User: The target is a DUF3572 domain-containing protein from Roseobacteraceae, possibly a single domain: METVRRNSAQLAEQVLDWLIATPDLLGVFMGATGADAEDLRAPEPAPELLASVLDFLMLDDAWVLRFCGEAGVEPTRIAEARAGLPGGDRPHWT
The starting binder is an antibody Fv: VH: QVQLVQSGAEVKKPGASVKVSCKASGYTFDDPGTGWFRQAPGQGLEWIGDIDLEIGLLNYNEIFKGKATMTADTSTNTAYMELSSLRSEDTAVYYCSRTDDKGTTQYWGQGTLVTVSS VL: DIQMTQRPDSLSASVGDRVTMSCKSSQSVHPYSPKKRTMTWYQQKPGQPPKLLIYWASTRASGVPDRFSGSGSGTDFTFTISSLQPEDIATYYCQNIYRLIATFGQGTKVEIK

Backbone model:
Amino acid sequence: METVRRNSAQLAEQVLDWLIATPDLLGVFMGATGADAEDLRAPEPAPELLASVLDFLMLDDAWVLRFCGEAGVEPTRIAEARAGLPGGDRPHWT
Amino acid sequence: QVQLVQSGAEVKKPGASVKVSCKASGYTFDDPGTGWFRQAPGQGLEWIGDIDLEIGLLNYNEIFKGKATMTADTSTNTAYMELSSLRSEDTAVYYCSRTDDKGTTQYWGQGTLVTVSS
Amino acid sequence: DIQMTQRPDSLSASVGDRVTMSCKSSQSVHPYSPKKRTMTWYQQKPGQPPKLLIYWASTRASGVPDRFSGSGSGTDFTFTISSLQPEDIATYYCQNIYRLIATFGQGTKVEIK
């Protein structure tokens, strides 16, 4: 549990750092989630923010592939990491 | 050619305010926003903050919160930084910067000397 | 905030010498790409704004002579001038950006003997 949560948080932080360096998506993320600069620059980002980062990435397969290609990360790791963060074991409904 | 032109040097008394402008021109791509820096005489570079109103980014170095206020006017491609309650240790050259299309800080203004003395 | 420790504070060398300076960050920045380490090097001559020389730790900016190079990873980074020229008299700064926070080293002043 704790090790899975740490590994999930580490990957989510990597995606956060990629978003911060990706201006075309950073603005969309901030608008969609209400995150501001103080949320993004926290040394230990809130686990709920990290979950929202992965949820945002997974909204578009092209964004997932773009991150994974640049970072050298297997795409299946994104959904696995989401499951290790708050709300990851809940049913999703729209 | 991309250029950042800053407003001229200012001499102020302690307690006053100053507003430095930074006008960008020559862009052939979307403007990524403006960073602000200062350099006290004989000292190193110090980051003040970044502003990009198109994405809603307003990001201050904690040290400068309450001291610096950044604004921008997109219709004139001009960013502004106002310093309030000036003290002698605020004497510095103030720089604006912007990134290139690779996200690197390629473009710098010429600097604005602000001198605070009684 | 990340602290950047740049060494040495100053150095003096002869034309043609190899010059090296270092920056150490207080913590490793998690790279989202192994090729995009977030270390930047600037040159600043007296009375001028900083000039970008190296980004992503080792990539030279456009128009920068190939005698300037950068290397390193993790917390330890090095900037090298392979053959010092008279026009290289300047102060050099490293910079890291992490979570929207930009941090500069103290600078290394390079002089000719």
Where is the site?

Advisor: It spans the target's helical residues from Glu13 to Arg41, the loop just beyond, and Phe67, Glu70 and Ala71. Antibody residues are labelled heavy or light and numbered sequentially along each chain. All structures and binding effects here come from computer models, not measurements.

User: Are light p.Tyr98Val and p.Arg99Gly together likely to make the binder stickier?

Advisor: No, likely far less sticky. In CDR-L3, light Tyr98 only grazes target Asp17, but light Arg99 forms salt bridges with Glu13 and Asp17, packs against Leu16 and Arg41, and hydrogen-bonds to Ala42's backbone. Glycine offers neither charge nor reach, and no reliable pose emerges.

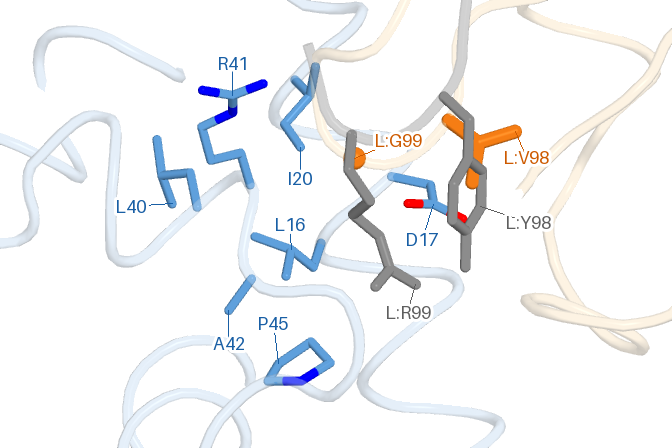
Light p.Arg99Gly and p.Tyr98Val near target Asp17 and Arg41, with old side chains gray, new ones orange and target residues blue. Each close-up shows one of several predicted models, with close polar atoms joined by dashes; only those that persist from model to model count as bonds in the text.

User: With heavy p.Gly56Tyr and p.Asn59Gln, would it lose grip?

Advisor: Yes, its predicted grip loosens greatly, leaving no dependable pose. In CDR-H2, heavy Gly56 brushes target Met30, while heavy Asn59 rests on Ala37 and hydrogen-bonds to Arg41. Tyrosine may crowd the loop, or the longer amide may overshoot.

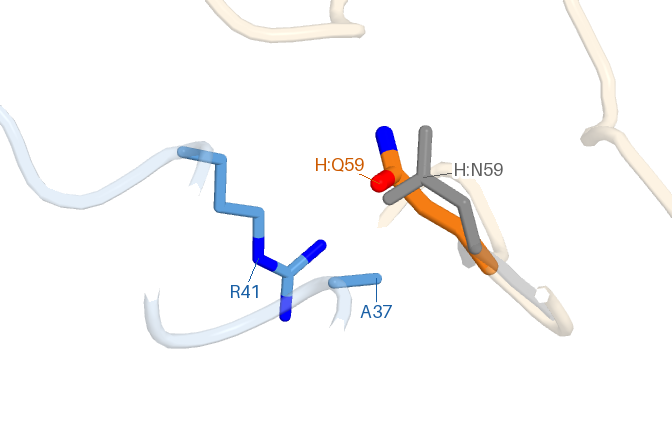
Heavy p.Asn59Gln with target Ala37 and Arg41.

User: What is the expected outcome of light p.Arg99Lys with p.Leu100Tyr?

Advisor: Probably much diminished binding, with placement uncertain. Lysine keeps the charge but lacks arginine's broad hydrogen-bonding head. Light Leu100, also in CDR-L3, sits against target Ile20, Ala37 and Leu40, a nonpolar patch that may not suit tyrosine.

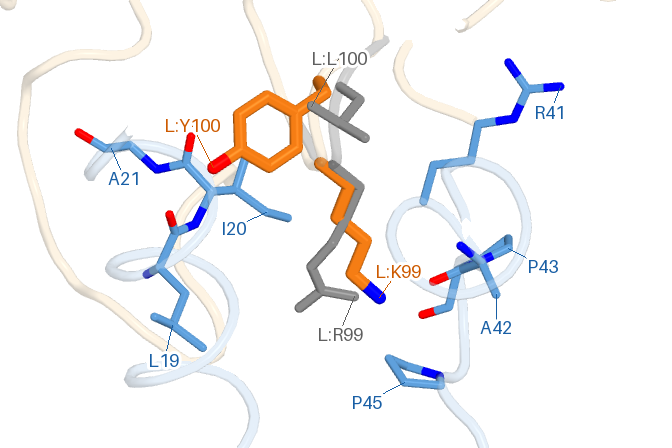
Light p.Arg99Lys and p.Leu100Tyr overlaid on the earlier pose, near target Ile20 and Arg41.

User: True or false: heavy p.Asn59Gln with light p.Leu100Ile binds less tightly than the best design so far.

Advisor: True, far less tightly in the prediction, and without a trustworthy pose. Both original residues touch target Ala37, so an extra methylene and a shifted branch might each spoil the same fit.

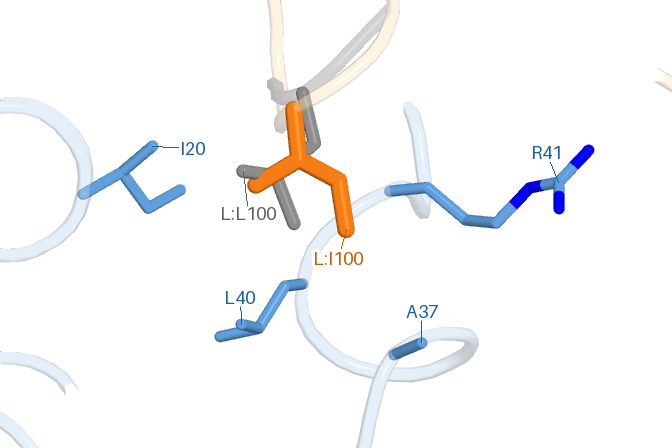
Light p.Leu100Ile with target Ile20, Ala37 and Leu40.

User: Give me a call on heavy p.Ile55Met and p.Leu57Trp with light p.Tyr32Arg: keep, cut or indifferent?

Advisor: Cut; predicted binding worsens sharply, and no pose is convincing. Heavy Ile55 and Leu57 in CDR-H2 touch target Gly27 and Met30, respectively. Light Tyr32 in CDR-L1 lies across Gln14, Asp17, Trp18 and Ala21, with a backbone hydrogen bond to Gln14. Arginine may replace that flat ring poorly.

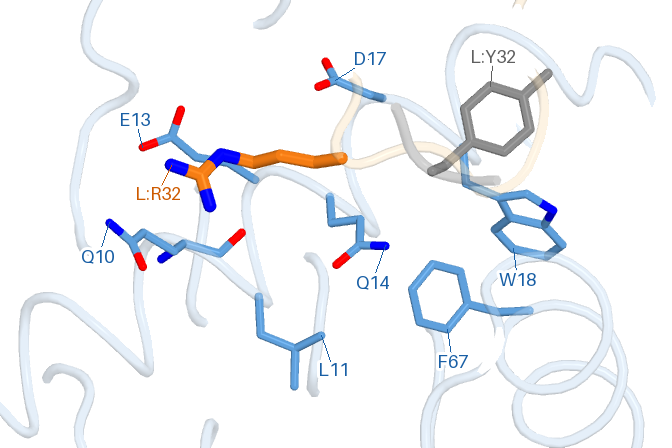
Light p.Tyr32Arg overlaid on the earlier pose, near target Gln14, Asp17 and Trp18.

User: Are light p.Tyr32Phe, p.Arg99Pro and p.Ile101Ser likely to make it stickier?

Advisor: No, likely much less sticky, with no clear pose. Phenylalanine keeps the ring, but proline cannot form light Arg99's salt bridges, and serine shrinks light Ile101, which leans on target Arg41 from CDR-L3. This says little about phenylalanine alone.

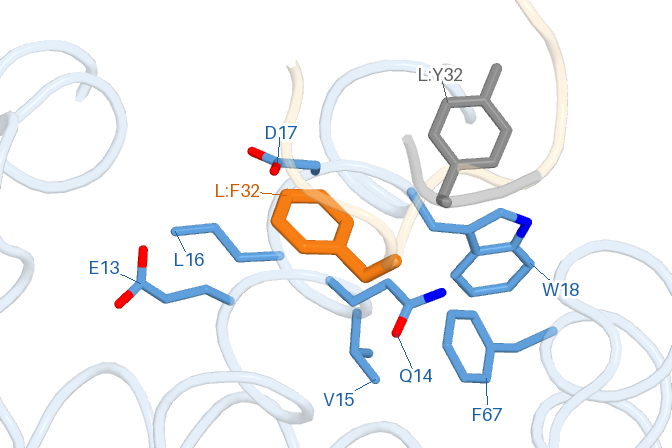
Light p.Tyr32Phe overlaid on the earlier pose, near target Gln14, Asp17 and Trp18.

User: Would heavy p.Leu57Gln with light p.Ser33Tyr lose grip?

Advisor: Yes, its modelled grip loosens badly and the pose becomes uncertain. Glutamine puts a polar group where leucine meets target Met30. Light Ser33 in CDR-L1 hydrogen-bonds to target Glu70's backbone, which tyrosine may be too long to do.

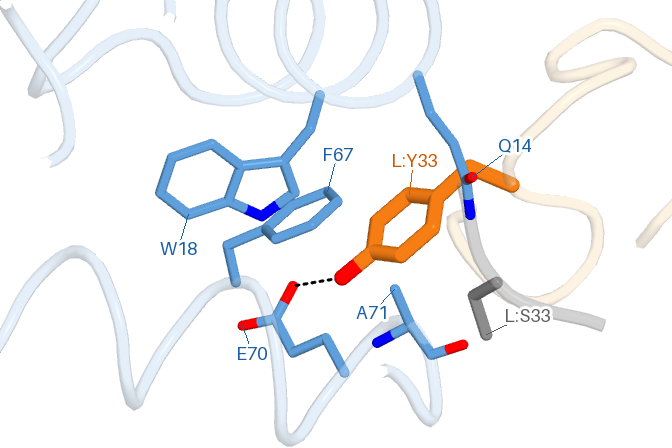
Light p.Ser33Tyr with target Trp18, Glu70 and Ala71.

User: What do you expect from heavy p.Ile55Val with light p.Leu100Trp?

Advisor: Probably greatly diminished binding, without a credible pose. Valine has less reach toward target Gly27, and tryptophan may not match the contour of Ile20, Ala37 and Leu40.

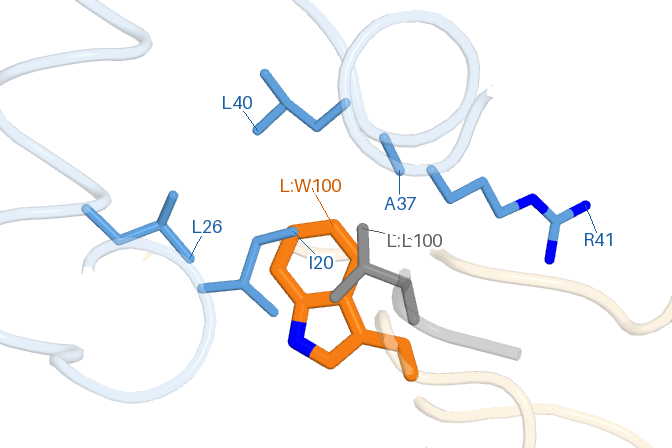
Light p.Leu100Trp with target Ile20, Ala37 and Leu40.

User: True or false: heavy p.Leu58Phe with light p.Arg99Tyr binds less tightly than the best design so far.

Advisor: True, it is predicted to bind much less tightly and cannot be placed reliably. Heavy Leu58 in CDR-H2 only skims target Ala37, so the likelier cause is losing arginine's charge beside Glu13 and Asp17.

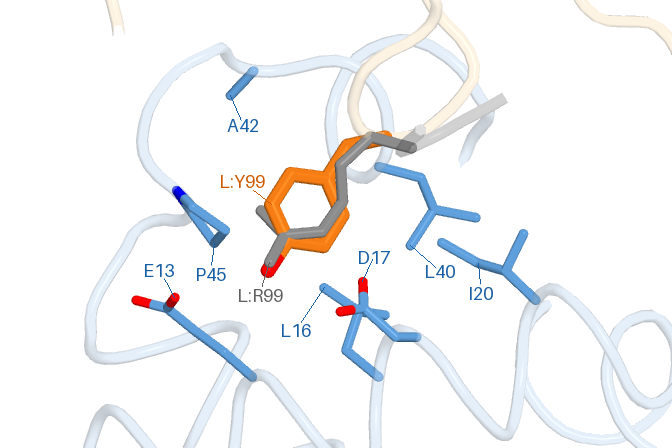
Light p.Arg99Tyr with target Glu13, Leu16 and Asp17.

User: Keep, cut or indifferent on heavy p.Asp101Asn with light p.His30Lys and p.Thr38Gln?

Advisor: Keep; predicted binding improves, and all three carry forward in the best design so far. Heavy position 101 in CDR-H3 and light 38 in CDR-L1 make no lasting contact before or after. Light 30 loses a faint touch on target Asp17, while light Pro34 gains packing against Ala71. These contacts explain little, though a more positive binder may suit this acidic site.

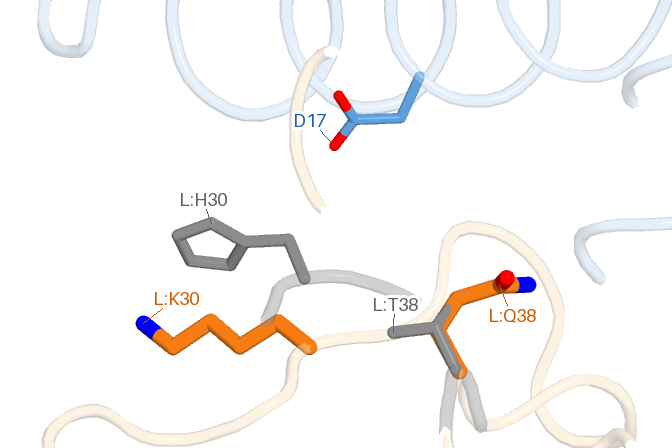
Light p.His30Lys and p.Thr38Gln with target Asp17.

User: Are heavy p.Leu57Val and p.Leu58Gln with light p.Tyr32Lys likely to make that design stickier?

Advisor: No, likely far less sticky, with no settled pose. Both heavy leucines now lie by target Ala37, where valine is shorter and glutamine more polar. Lysine also gives up light Tyr32's broad packing on the Gln14 to Ala21 helix.

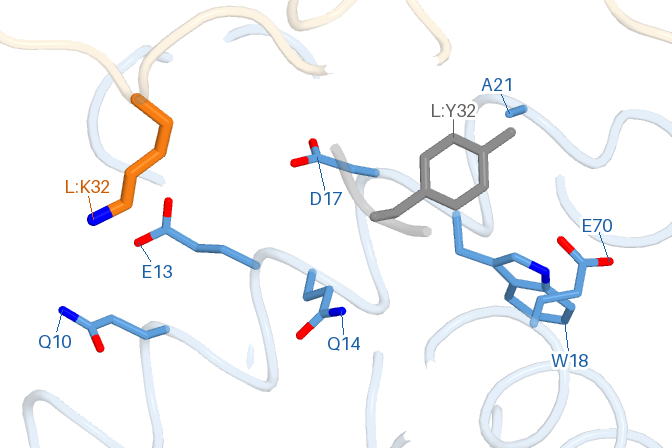
Light p.Tyr32Lys overlaid on the earlier pose, near target Asp17, Trp18 and Ala21.

User: Would heavy p.Asp31Val and p.Gly56Ala with light p.Leu100Phe lose grip?

Advisor: Yes, its predicted grip loosens greatly. Heavy position 31 in CDR-H1 has no stable contact either way, and heavy 56 loses its slight touch on target Met30. Phenylalanine keeps Ile20, Ala37 and Leu40 and adds Leu26, so the contacts don't explain the drop.

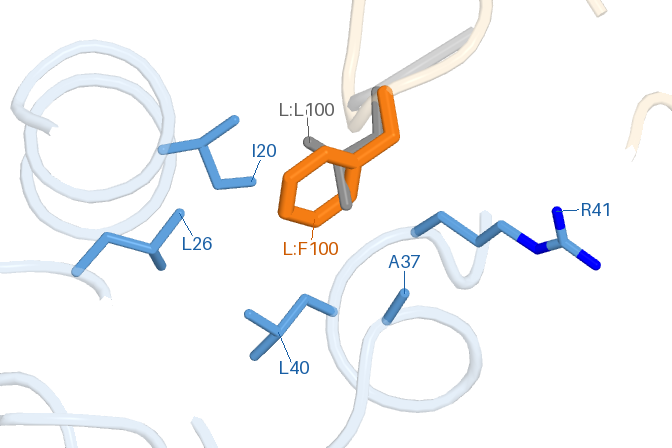
Light p.Leu100Phe with target Ile20, Leu26, Ala37 and Leu40.

User: What is the expected outcome of heavy p.Leu57Lys and p.Leu58Tyr with light p.Arg99Ser?

Advisor: Probably much diminished binding, and no reliable pose. Charge and bulk arrive beside target Ala37, while serine, short and neutral, cannot replace the salt bridges to Glu13 and Asp17.

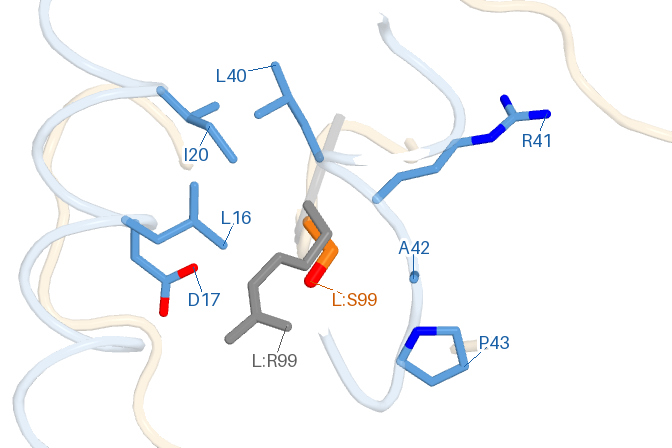
Light p.Arg99Ser overlaid on the earlier pose, near target Leu16, Asp17 and Arg41.

User: True or false: light p.Pro31Leu, p.Pro34Asn and p.Tyr98His bind less tightly than the best design so far.

Advisor: True, the predicted binding is weaker. Light position 31 still grazes target Gln14, light 34 leaves Ala71, and light 98 still brushes Asp17 but not Glu13. Light Tyr32 also loses its backbone hydrogen bond. Removing two prolines may loosen CDR-L1, though the cause is unclear.

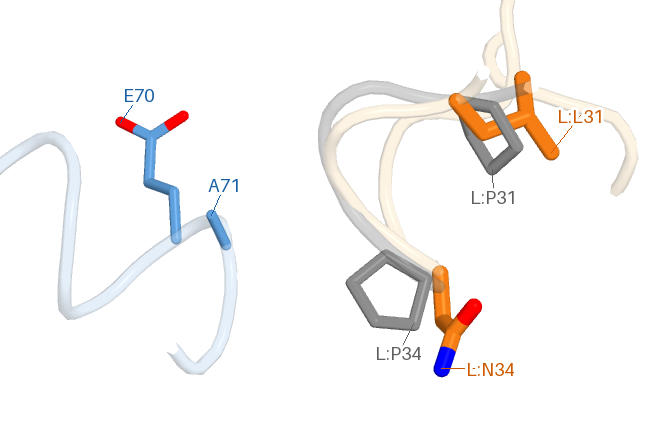
Light p.Pro34Asn and p.Pro31Leu with target Glu70 and Ala71.

User: What is your call on light p.Tyr32Arg, p.Pro34Leu and p.Arg99Asn?

Advisor: Cut; modelled binding worsens steeply, with no dependable pose. The design gives up the ring against target Trp18, the proline against Ala71 and the charge facing Glu13 and Asp17, so blame cannot be divided.

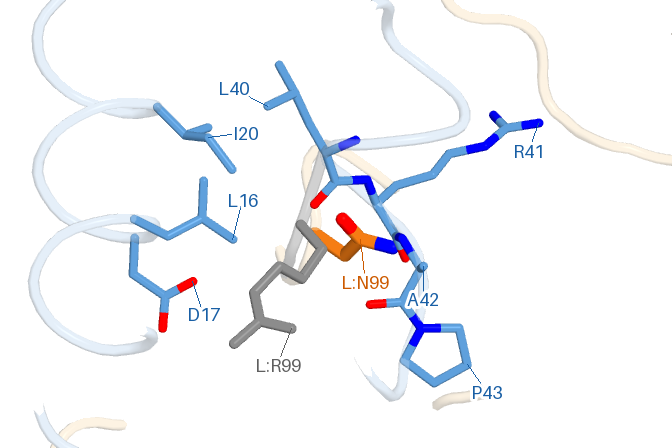
Light p.Arg99Asn overlaid on the earlier pose, near target Leu16, Asp17 and Arg41.

User: Are light p.Tyr32Gln, p.Ser33Tyr and p.Tyr98Lys likely to make it stickier?

Advisor: No, likely much less sticky. Light Gln32 retains only target Asp17, and light Lys98 makes no lasting contact. Light Tyr33 reaches Trp18 and Ala71 but gives up serine's hydrogen bond and packing with Glu70. Moving the ring one position along apparently doesn't compensate.

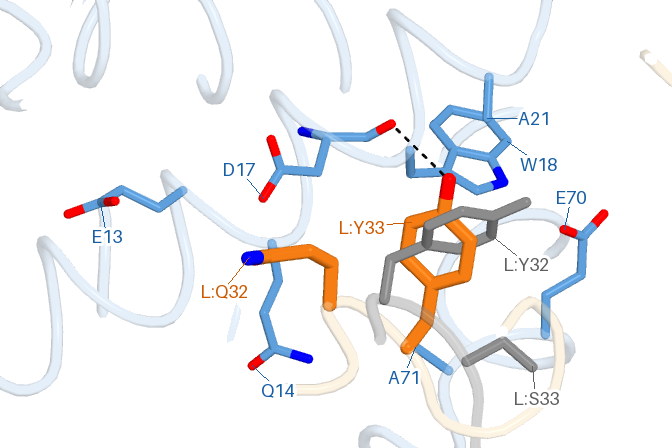
Light p.Tyr32Gln and p.Ser33Tyr with target Asp17, Trp18, Glu70 and Ala71.

User: Would light p.Ser33Gly, p.Arg99Leu and p.Ile101Leu lose grip?

Advisor: Yes, its predicted grip loosens severely, leaving no clear pose. Glycine removes the hydroxyl facing target Glu70, leucine at light 99 cannot pair with Glu13 or Asp17, and light 101 changes shape beside Arg41.

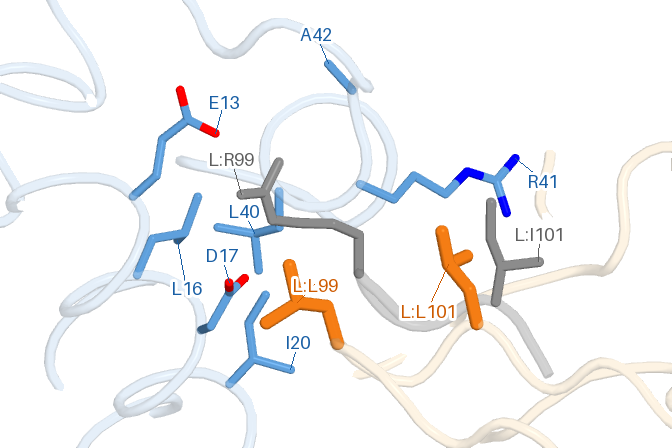
Light p.Arg99Leu and p.Ile101Leu overlaid on the earlier pose, near target Glu13, Asp17 and Arg41.

User: What is the expected outcome of heavy p.Gly103Gln with light p.Ser33Asn?

Advisor: Probably improved binding, so both carry forward. Heavy Gln103 in CDR-H3 just reaches target Ala21, where glycine had no steady contact. Light Asn33 packs against Glu70 and hydrogen-bonds to it, where serine bonded to its backbone. Light Tyr32 gains packing on Glu70 but loses its hydrogen bond to Gln14, and light Pro34 leaves Ala71. A closer fit around Glu70 may help, though neither mutation is tested alone.

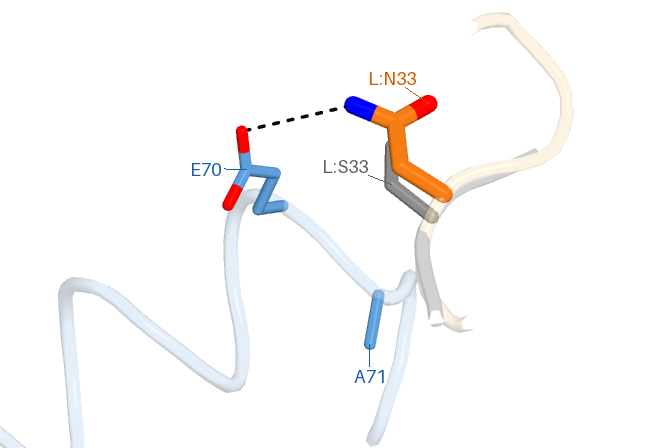
Light p.Ser33Asn with target Glu70 and Ala71.

User: Which design is best overall?

Advisor: That one, which combines heavy p.Asp101Asn and p.Gly103Gln with light p.His30Lys, p.Ser33Asn and p.Thr38Gln. Its interface is confidently modelled, and it is predicted to bind far better than the start: VH: QVQLVQSGAEVKKPGASVKVSCKASGYTFDDPGTGWFRQAPGQGLEWIGDIDLEIGLLNYNEIFKGKATMTADTSTNTAYMELSSLRSEDTAVYYCSRTDNKQTTQYWGQGTLVTVSS VL: DIQMTQRPDSLSASVGDRVTMSCKSSQSVKPYNPKKRQMTWYQQKPGQPPKLLIYWASTRASGVPDRFSGSGSGTDFTFTISSLQPEDIATYYCQNIYRLIATFGQGTKVEIK

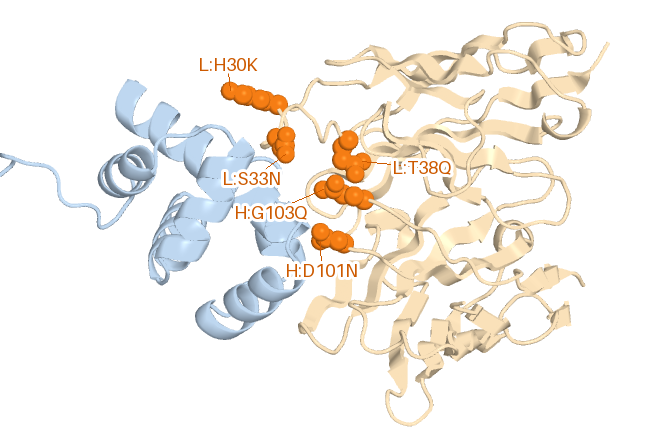
The final complex, with the target pale blue, the binder pale orange and side chains that differ from the start as orange spheres.

User: What does this target want from a binder?

Advisor: The predictions favor arginine at light 99 for target Glu13 and Asp17, leucine at light 100 for Ile20, Ala37 and Leu40, and tyrosine at light 32 across the helix bearing Trp18. Target Glu70 suits a compact hydrogen-bonding residue at light 33, such as asparagine, plus a salt bridge from light Lys36.

They also favor keeping nonpolar heavy Ile55 and Leu57 against target Gly27 and Ala37. Target Arg41 is held by light Ile101, heavy Asn59, heavy Tyr60's backbone and heavy Glu62, while heavy Lys65 pairs with Glu38. Those last three antibody residues, in the framework, are never varied.

Avoid replacing light Tyr32, Arg99 or Leu100, or reshaping CDR-H2, since every design that does so fares far worse, even with conservative swaps. Mutations always come in groups, so each preference is an inference, but the predicted gains come from polar changes at the rim that leave this core intact.